# Side-chain swaps in a nanobody against a TenA/THI-4 family protein

The target is a TenA/THI-4 family protein from Alphaproteobacteria.

Target sequence: MQDEDIKLLRRIAAGGGRKYTAGNIDRSRYDRLVDLGWLTPFKTNISDVEYHVTEKGRATSTANVHD

Starting nanobody, numbered sequentially along the chain: DVQLVESGGGLVQAGGSLRLSCAASGFPFSDYNLYWGRQAPGKGREWVSGIMPDGSRTAYAKSVKGRFTISRDNAKNTLYLQMNNLKPEDTALYYCARRKNKSALSLYWGQGTQVTVSS

The two are predicted to dock like this:
């Protein structure tokens, strides 16, 4: 479970630290990263959310190389 | 307690300007993305604008882009909406908001300030 969370974090970090998500999707995996303090959600309109990697998220994505 | 208190609304002629304020307390203001929304009579709530903590990212509804400017003063725990070239269709109750929990879709809203634009 934490392995999947780290993989998602690293994928977003590698993609420029931002992930745009549109519409009515299952957001549970992103919500978990928000709860961990690794992402912050930014609504760009009523239905869409752009997730940004936080300073903590960036540190976590790079500090766990041997994971 | 989280409090969001909007002010600065009023009656203004079309083409005029207003500046709304949102005084925040009860949470670490500088850590939160913040938003403005509005609700016109007989309509659902419309998202208007958002801003990230350092102001580096802002977003606007198409209907207000170029006329409205969101800003924040983290030292004063205050969010602003400068509204220029107002139109009758901007008439609404205006709310500020922050995220309620980890879900981006759940927002904590203030009580609102009324903006009425006469033709």
């Amino acid at each position: 479970m934490q392995d999947e969370d780290i993989k998602l974090l690293r994928r977003i970090a590698a993609g420029g630290g931002r992930k745009y998500t549109a519409g009515n999707i299952d957001r549970s995996r992103y919500d978990r990263l928000v709860d961990l303090g690794w992402l912050t959600p930014f609504k760009t309109n009523i239905s869409d959310v752009e997730y940004h990697v936080t300073e903590k998220g960036r540190a976590t994505s790079t500090a766990n190389v041997h994971d | 307690d989280v409090q969001l208190v909007e002010s600065g609304g009023g009656l203004v002629q079309a083409g005029g300007s207003l500046r709304l304020s949102c005084a925040a307390s009860g949470f670490p203001f500088s850590d939160y993305n913040l938003y403005w929304g509005r609700q016109a009579p007989g309509k659902g709530r419309e998202w208007v604008s958002g801003i990230m903590p350092d102001g580096s990212r802002t977003a606007y509804a198409k209907s207000v882009k170029g006329r409205f400017t969101i800003s924040r003063d983290n030292a004063k725990n205050t969010l602003y909406l400068q509204m220029n070239n107002l139109k009758p269709e901007d008439t609404a109750l205006y709310y500020c908001a922050r995220r309620k929990n980890k879900s981006a879709l759940s927002l904590y809203w203030g009580q609102g300030t009324q903006v009425t634009v006469s033709s």

All structures and binding changes here come from a model's prediction of each variant's interface, not from measurement.

## Met52Asn + Arg99Ala

Q: What happens when the binder's Met52 in CDR2 and Arg99 in CDR3 both shrink?

A: The pair is predicted to be damaging, so the starting design remains the current lead. Met52 rests against target Phe42 and His52, and Arg99 against target Pro41. The variant cannot be placed reliably, perhaps because shorter side chains leave that surface uncovered.

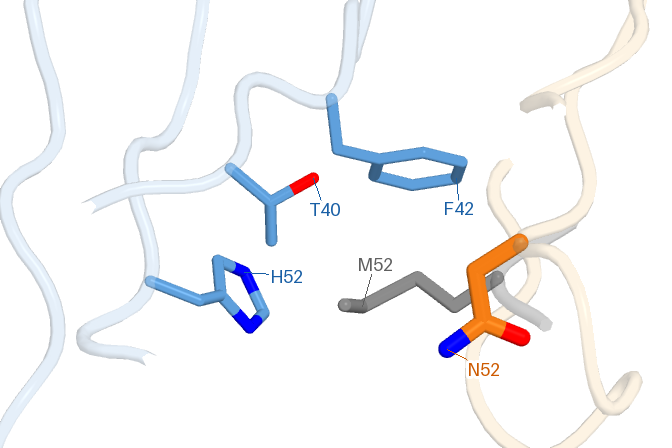
Met52Asn beside target Thr40, Phe42 and His52, with the old side chain gray, the new one orange and target residues blue. Throughout, dashed lines are the polar contacts of just the one model drawn; the text goes by what most predictions agree on, which may be fewer bonds.

## Lys102Arg + Leu105Met

Q: Do two conservative swaps in CDR3 matter?

A: This variant is expected to be a stronger binder and becomes the current lead. Like lysine, Arg102 lies against the target's helical Asp31, Val34 and Asp35, but it adds a salt bridge to that last residue. Where Leu105 only grazed the target, Met105 settles against its Arg27 and Ser47. Binder Asn33 also gains a hydrogen bond to target Thr40. Either swap could be responsible.

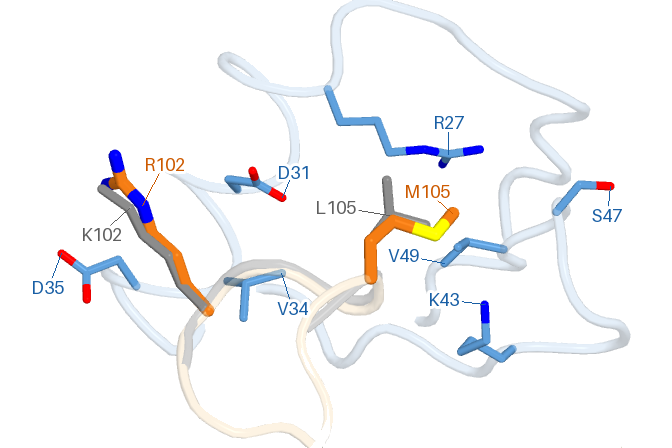
Lys102Arg + Leu105Met with target Arg27, Asp31, Val34, Asp35 and Ser47.

## Arg102Pro

Q: How does proline fare at binder position 102?

A: It is predicted to be severely damaging, with no dependable binding arrangement. Proline has neither the charge to pair with target Asp35 nor arginine's reach along the helix, and it may also distort CDR3.

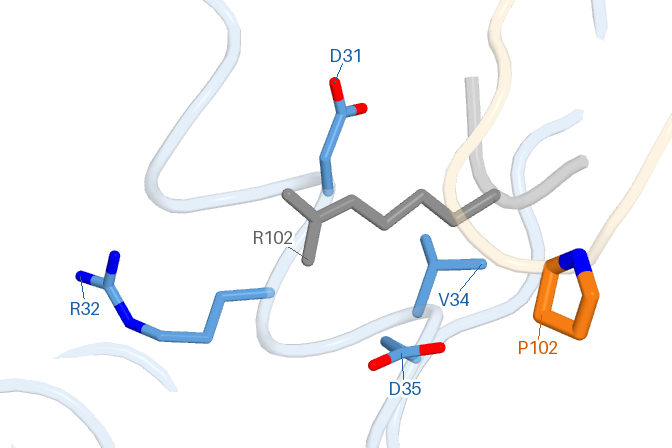
Arg102Pro laid onto the earlier design's pose, near target Asp31, Val34 and Asp35.

## Arg99Glu + Met105Leu

Q: What if binder position 99 reverses its charge while 105 returns to leucine?

A: A weaker binder is expected. Glu99 only brushes target Pro41, and Leu105 gives up methionine's contacts with target Arg27 and Ser47. Binder Asn33 also loses its bond to target Thr40, and binder Arg102 its contact with target Asp31, suggesting a generally looser fit.

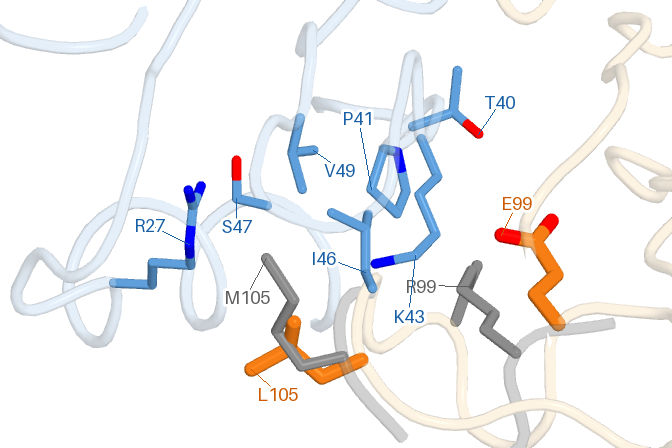
Arg99Glu + Met105Leu with target Arg27, Pro41, Lys43 and Ser47.

## Tyr35Trp + Arg102Leu

Q: What comes of a larger ring in CDR1 and a nonpolar residue in CDR3?

A: Heavy damage is predicted, and the variant finds no convincing position. Binder Tyr35 hydrogen-bonds to the backbone of target Pro41 and Lys43 while lying against Phe42 and Lys43. Tryptophan lacks its hydroxyl, and leucine cannot form arginine's salt bridge, so either loss may matter.

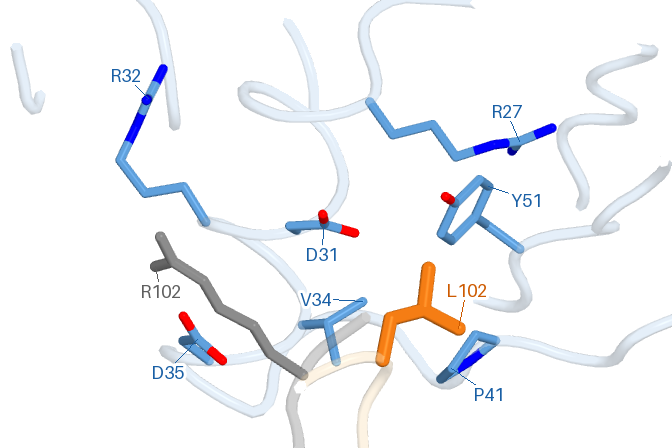
Arg102Leu with target Asp31, Val34 and Asp35.

## Arg102Asn + Leu107Trp

Q: Suppose CDR3 takes a polar amide at 102 and a bulky ring at 107?

A: The variant is expected to be a much weaker binder, and its placement is uncertain. Neutral, shorter asparagine probably suits the acidic helix poorly. Tryptophan might also crowd target Lys43, which binder Leu107 touches.

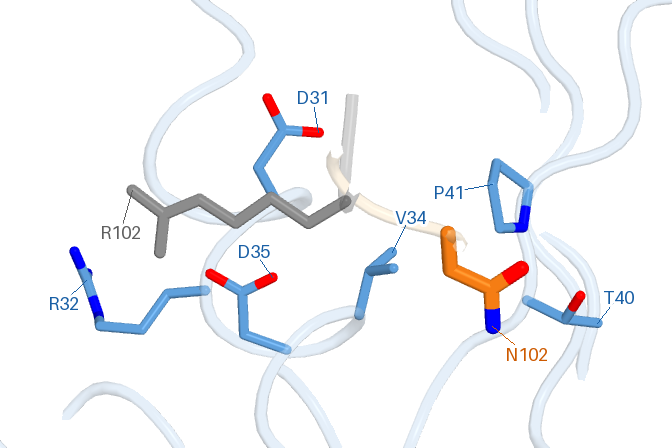
Arg102Asn with target Asp31, Val34 and Asp35.

## Asn33Thr + Ala59Met

Q: What do threonine in CDR1 and methionine in CDR2 do together?

A: They are predicted to be tolerated, with little change, and are not carried forward. Thr33 keeps the hydrogen bond to target Pro41's backbone but drops the one to Thr40. Met59 touches target Phe42 and Thr44, as alanine does. Binder Met52 and Pro53 gain contact with target Thr40, while framework Trp47 loses target Lys43, so gains and losses may cancel.

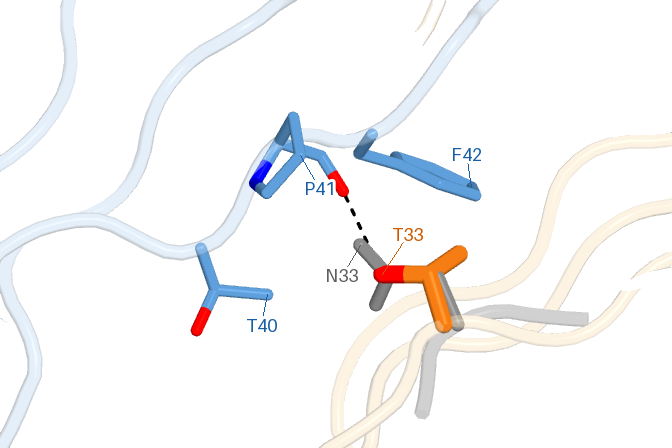
Asn33Thr with target Thr40, Pro41 and Phe42.

## Tyr35Phe + Ser103Thr

Q: How much does it matter if the binder loses a hydroxyl at 35 and gains a methyl at 103?

A: The combination is predicted to be highly damaging, leaving no trustworthy pose. Phenylalanine keeps the ring but cannot reproduce tyrosine's side-chain hydrogen bonding. Since Ser103 only skims target Asp31, the missing hydroxyl is the likelier cause, though this pair cannot establish it.

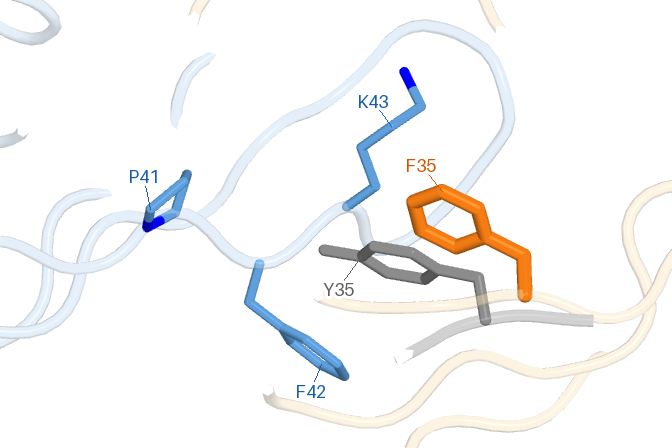
Tyr35Phe with target Pro41, Phe42 and Lys43.

## Ala104Pro + Met105Gln

Q: What about proline and glutamine side by side in CDR3?

A: These swaps are predicted to be advantageous, and both join Arg102 in the current lead. Pro104 keeps alanine's contacts with target Pro41 and Val49, and may stiffen the loop in a useful shape. Gln105 trades methionine's packing against target Arg27 and Ser47 for a hydrogen bond to Lys43. Their contributions cannot be separated.

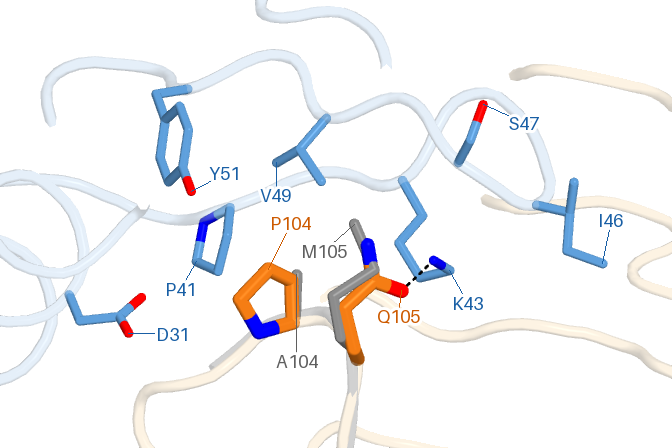
Ala104Pro + Met105Gln with target Pro41, Lys43, Ser47 and Val49.

## Ile51Val + Met52Trp

Q: How does CDR2 respond when one residue shrinks and its neighbour grows?

A: Far weaker binding is expected, and no reliable complex emerges. Binder Ile51 hardly reaches target Phe42, whereas Met52 fits against Phe42 and His52. A rigid indole may be too large there, although valine could also disturb the loop's support.

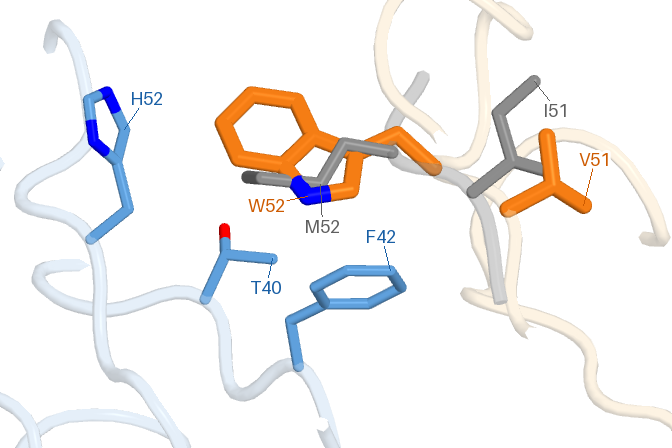
Ile51Val + Met52Trp with target Thr40, Phe42 and His52.

## Tyr35Asn + Pro104Leu

Q: What follows from asparagine at binder position 35 and leucine at 104?

A: The prediction is severe damage, with the binding geometry unresolved. Asparagine can form hydrogen bonds but is probably too short to reach the target backbone as tyrosine does. Leucine removes proline's constraint and adds bulk near target Pro41 and Val49.

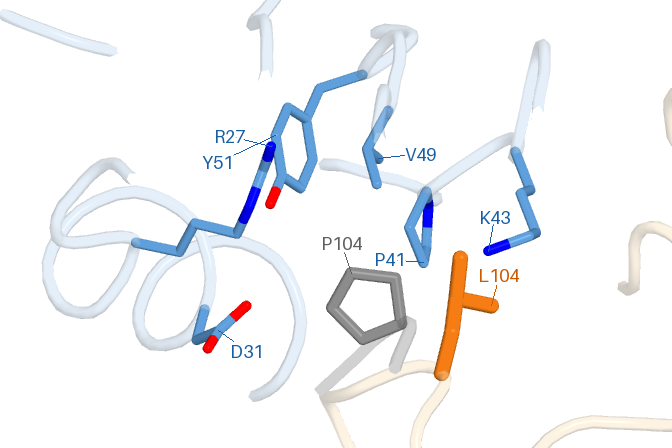
Pro104Leu with target Pro41, Lys43 and Val49.

## Met52Gln + Ala59Phe

Q: What if CDR2 becomes more polar at 52 and aromatic at 59?

A: This is expected to be a far weaker binder, and it cannot be docked with confidence. Both original residues touch target Phe42. Glutamine may cover that ring less well than methionine, while phenylalanine may not fit alanine's space beside target Thr44.

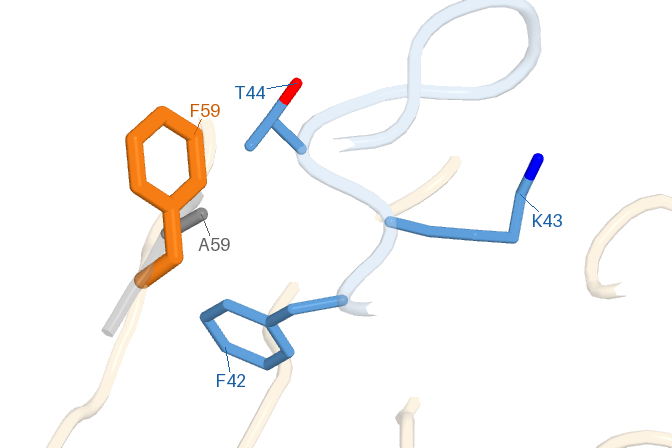
Ala59Phe with target Phe42, Lys43 and Thr44.

## Tyr35Asp

Q: What does an acid at binder position 35 do, next to target Lys43?

A: It is predicted to be very damaging, and no credible pose remains. Any attraction to the lysine apparently cannot replace tyrosine's ring packing and backbone hydrogen bonds. As a lone swap, it shows that this position matters in itself.

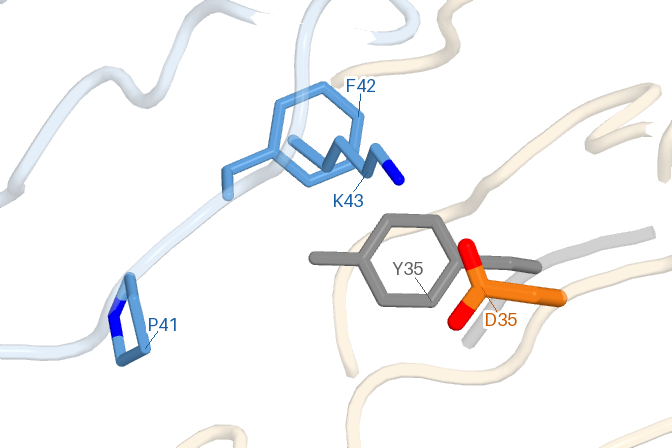
Tyr35Asp with target Pro41, Phe42 and Lys43.

## Pro104Trp + Gln105Tyr

Q: How do two adjacent aromatics fare in CDR3?

A: A much weaker binder is expected. Trp104 keeps target Val49 and reaches Arg27 but leaves Pro41. Tyr105 loses the bond to target Lys43 and finds no lasting partner. Binder Tyr35 also loses its bond to target Pro41, and binder Arg102 its contact with target Val34, suggesting that the bulk displaces neighbouring contacts.

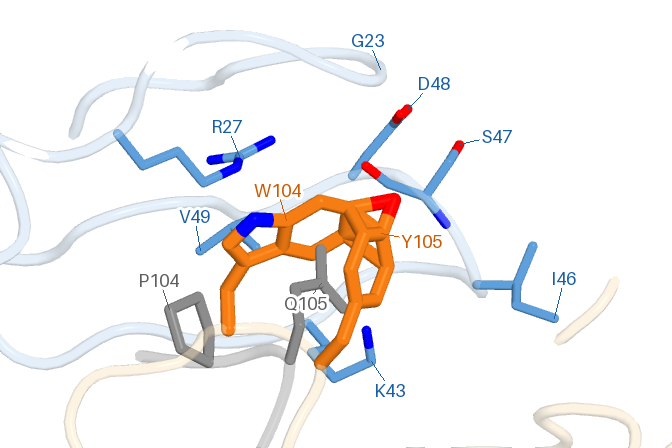
Pro104Trp + Gln105Tyr with target Arg27, Lys43 and Val49.

## Asn33Ser

Q: What happens when CDR1's Asn33 is shortened to serine?

A: The swap is predicted to be advantageous and enters the current lead. Ser33 still bonds to target Pro41's backbone, but gives up the Thr40 bond and Phe42 contact. Binder Tyr35 loses its bond to target Pro41. Meanwhile, binder Met52 and Pro53 now rest on target Thr40. A closer approach may help, but the Asn33Thr + Ala59Met variant gains that packing without improving, so contacts explain this only partly.

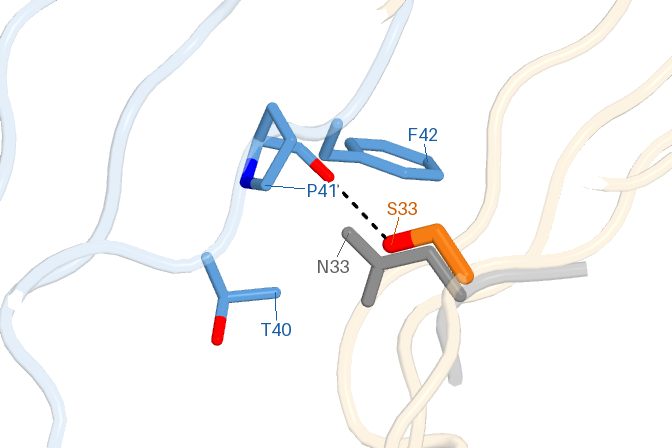
Asn33Ser with target Thr40, Pro41 and Phe42.

## Ala59Leu

Q: What does leucine do at position 59 in CDR2?

A: It is predicted to be strongly damaging and is not kept. Leu59 still touches target Phe42 and Thr44, and binder Leu107 gains contact with target Lys43, but framework Trp47 loses target Lys43 and Ile46. Because methionine is tolerated here in an earlier pair, size alone seems insufficient as an explanation. Leucine's branching may wedge the surfaces apart.

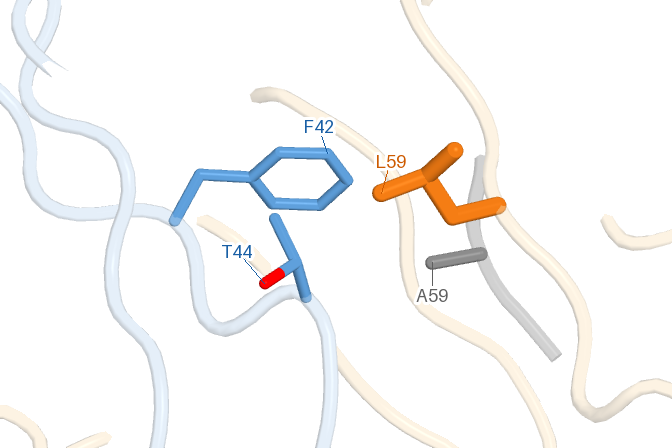
Ala59Leu with target Phe42 and Thr44.

## Asn33Ser + Lys102Arg + Ala104Pro + Leu105Gln

The best design overall carries these four swaps. Its interface is confidently modelled, and it is expected to be a far stronger binder than the start.

Final sequence: DVQLVESGGGLVQAGGSLRLSCAASGFPFSDYSLYWGRQAPGKGREWVSGIMPDGSRTAYAKSVKGRFTISRDNAKNTLYLQMNNLKPEDTALYYCARRKNRSPQSLYWGQGTQVTVSS

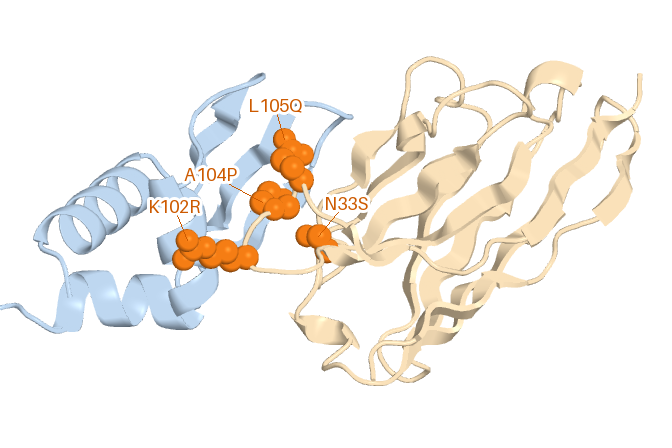
The final complex, with the target pale blue, the binder pale orange and side chains that differ from the start as orange spheres.

The predictions favor a binder that covers target Thr40 through Ile46 and hydrogen-bonds to the strand's backbone. On the binder, that means tyrosine at 35, a small polar serine at 33, flexible methionine at 52 and compact alanine at 59. Binder Trp47 lies along the same stretch and binder Arg57 pairs with target Glu50, though neither is varied.

In CDR3, the predictions favor arginine at 99 against target Pro41 and at 102 against the acidic helix, although the latter's salt bridge is absent from the final model. Proline at 104 and glutamine at 105 do well together, with glutamine bonding to target Lys43 and the backbone of Ser47.

The predictions most directly disfavor aspartate at binder position 35, leucine at 59 and proline at 102. Paired swaps also argue against other replacements of Tyr35 or Met52, neutral residues at 102, and large aromatics at 104 and 105.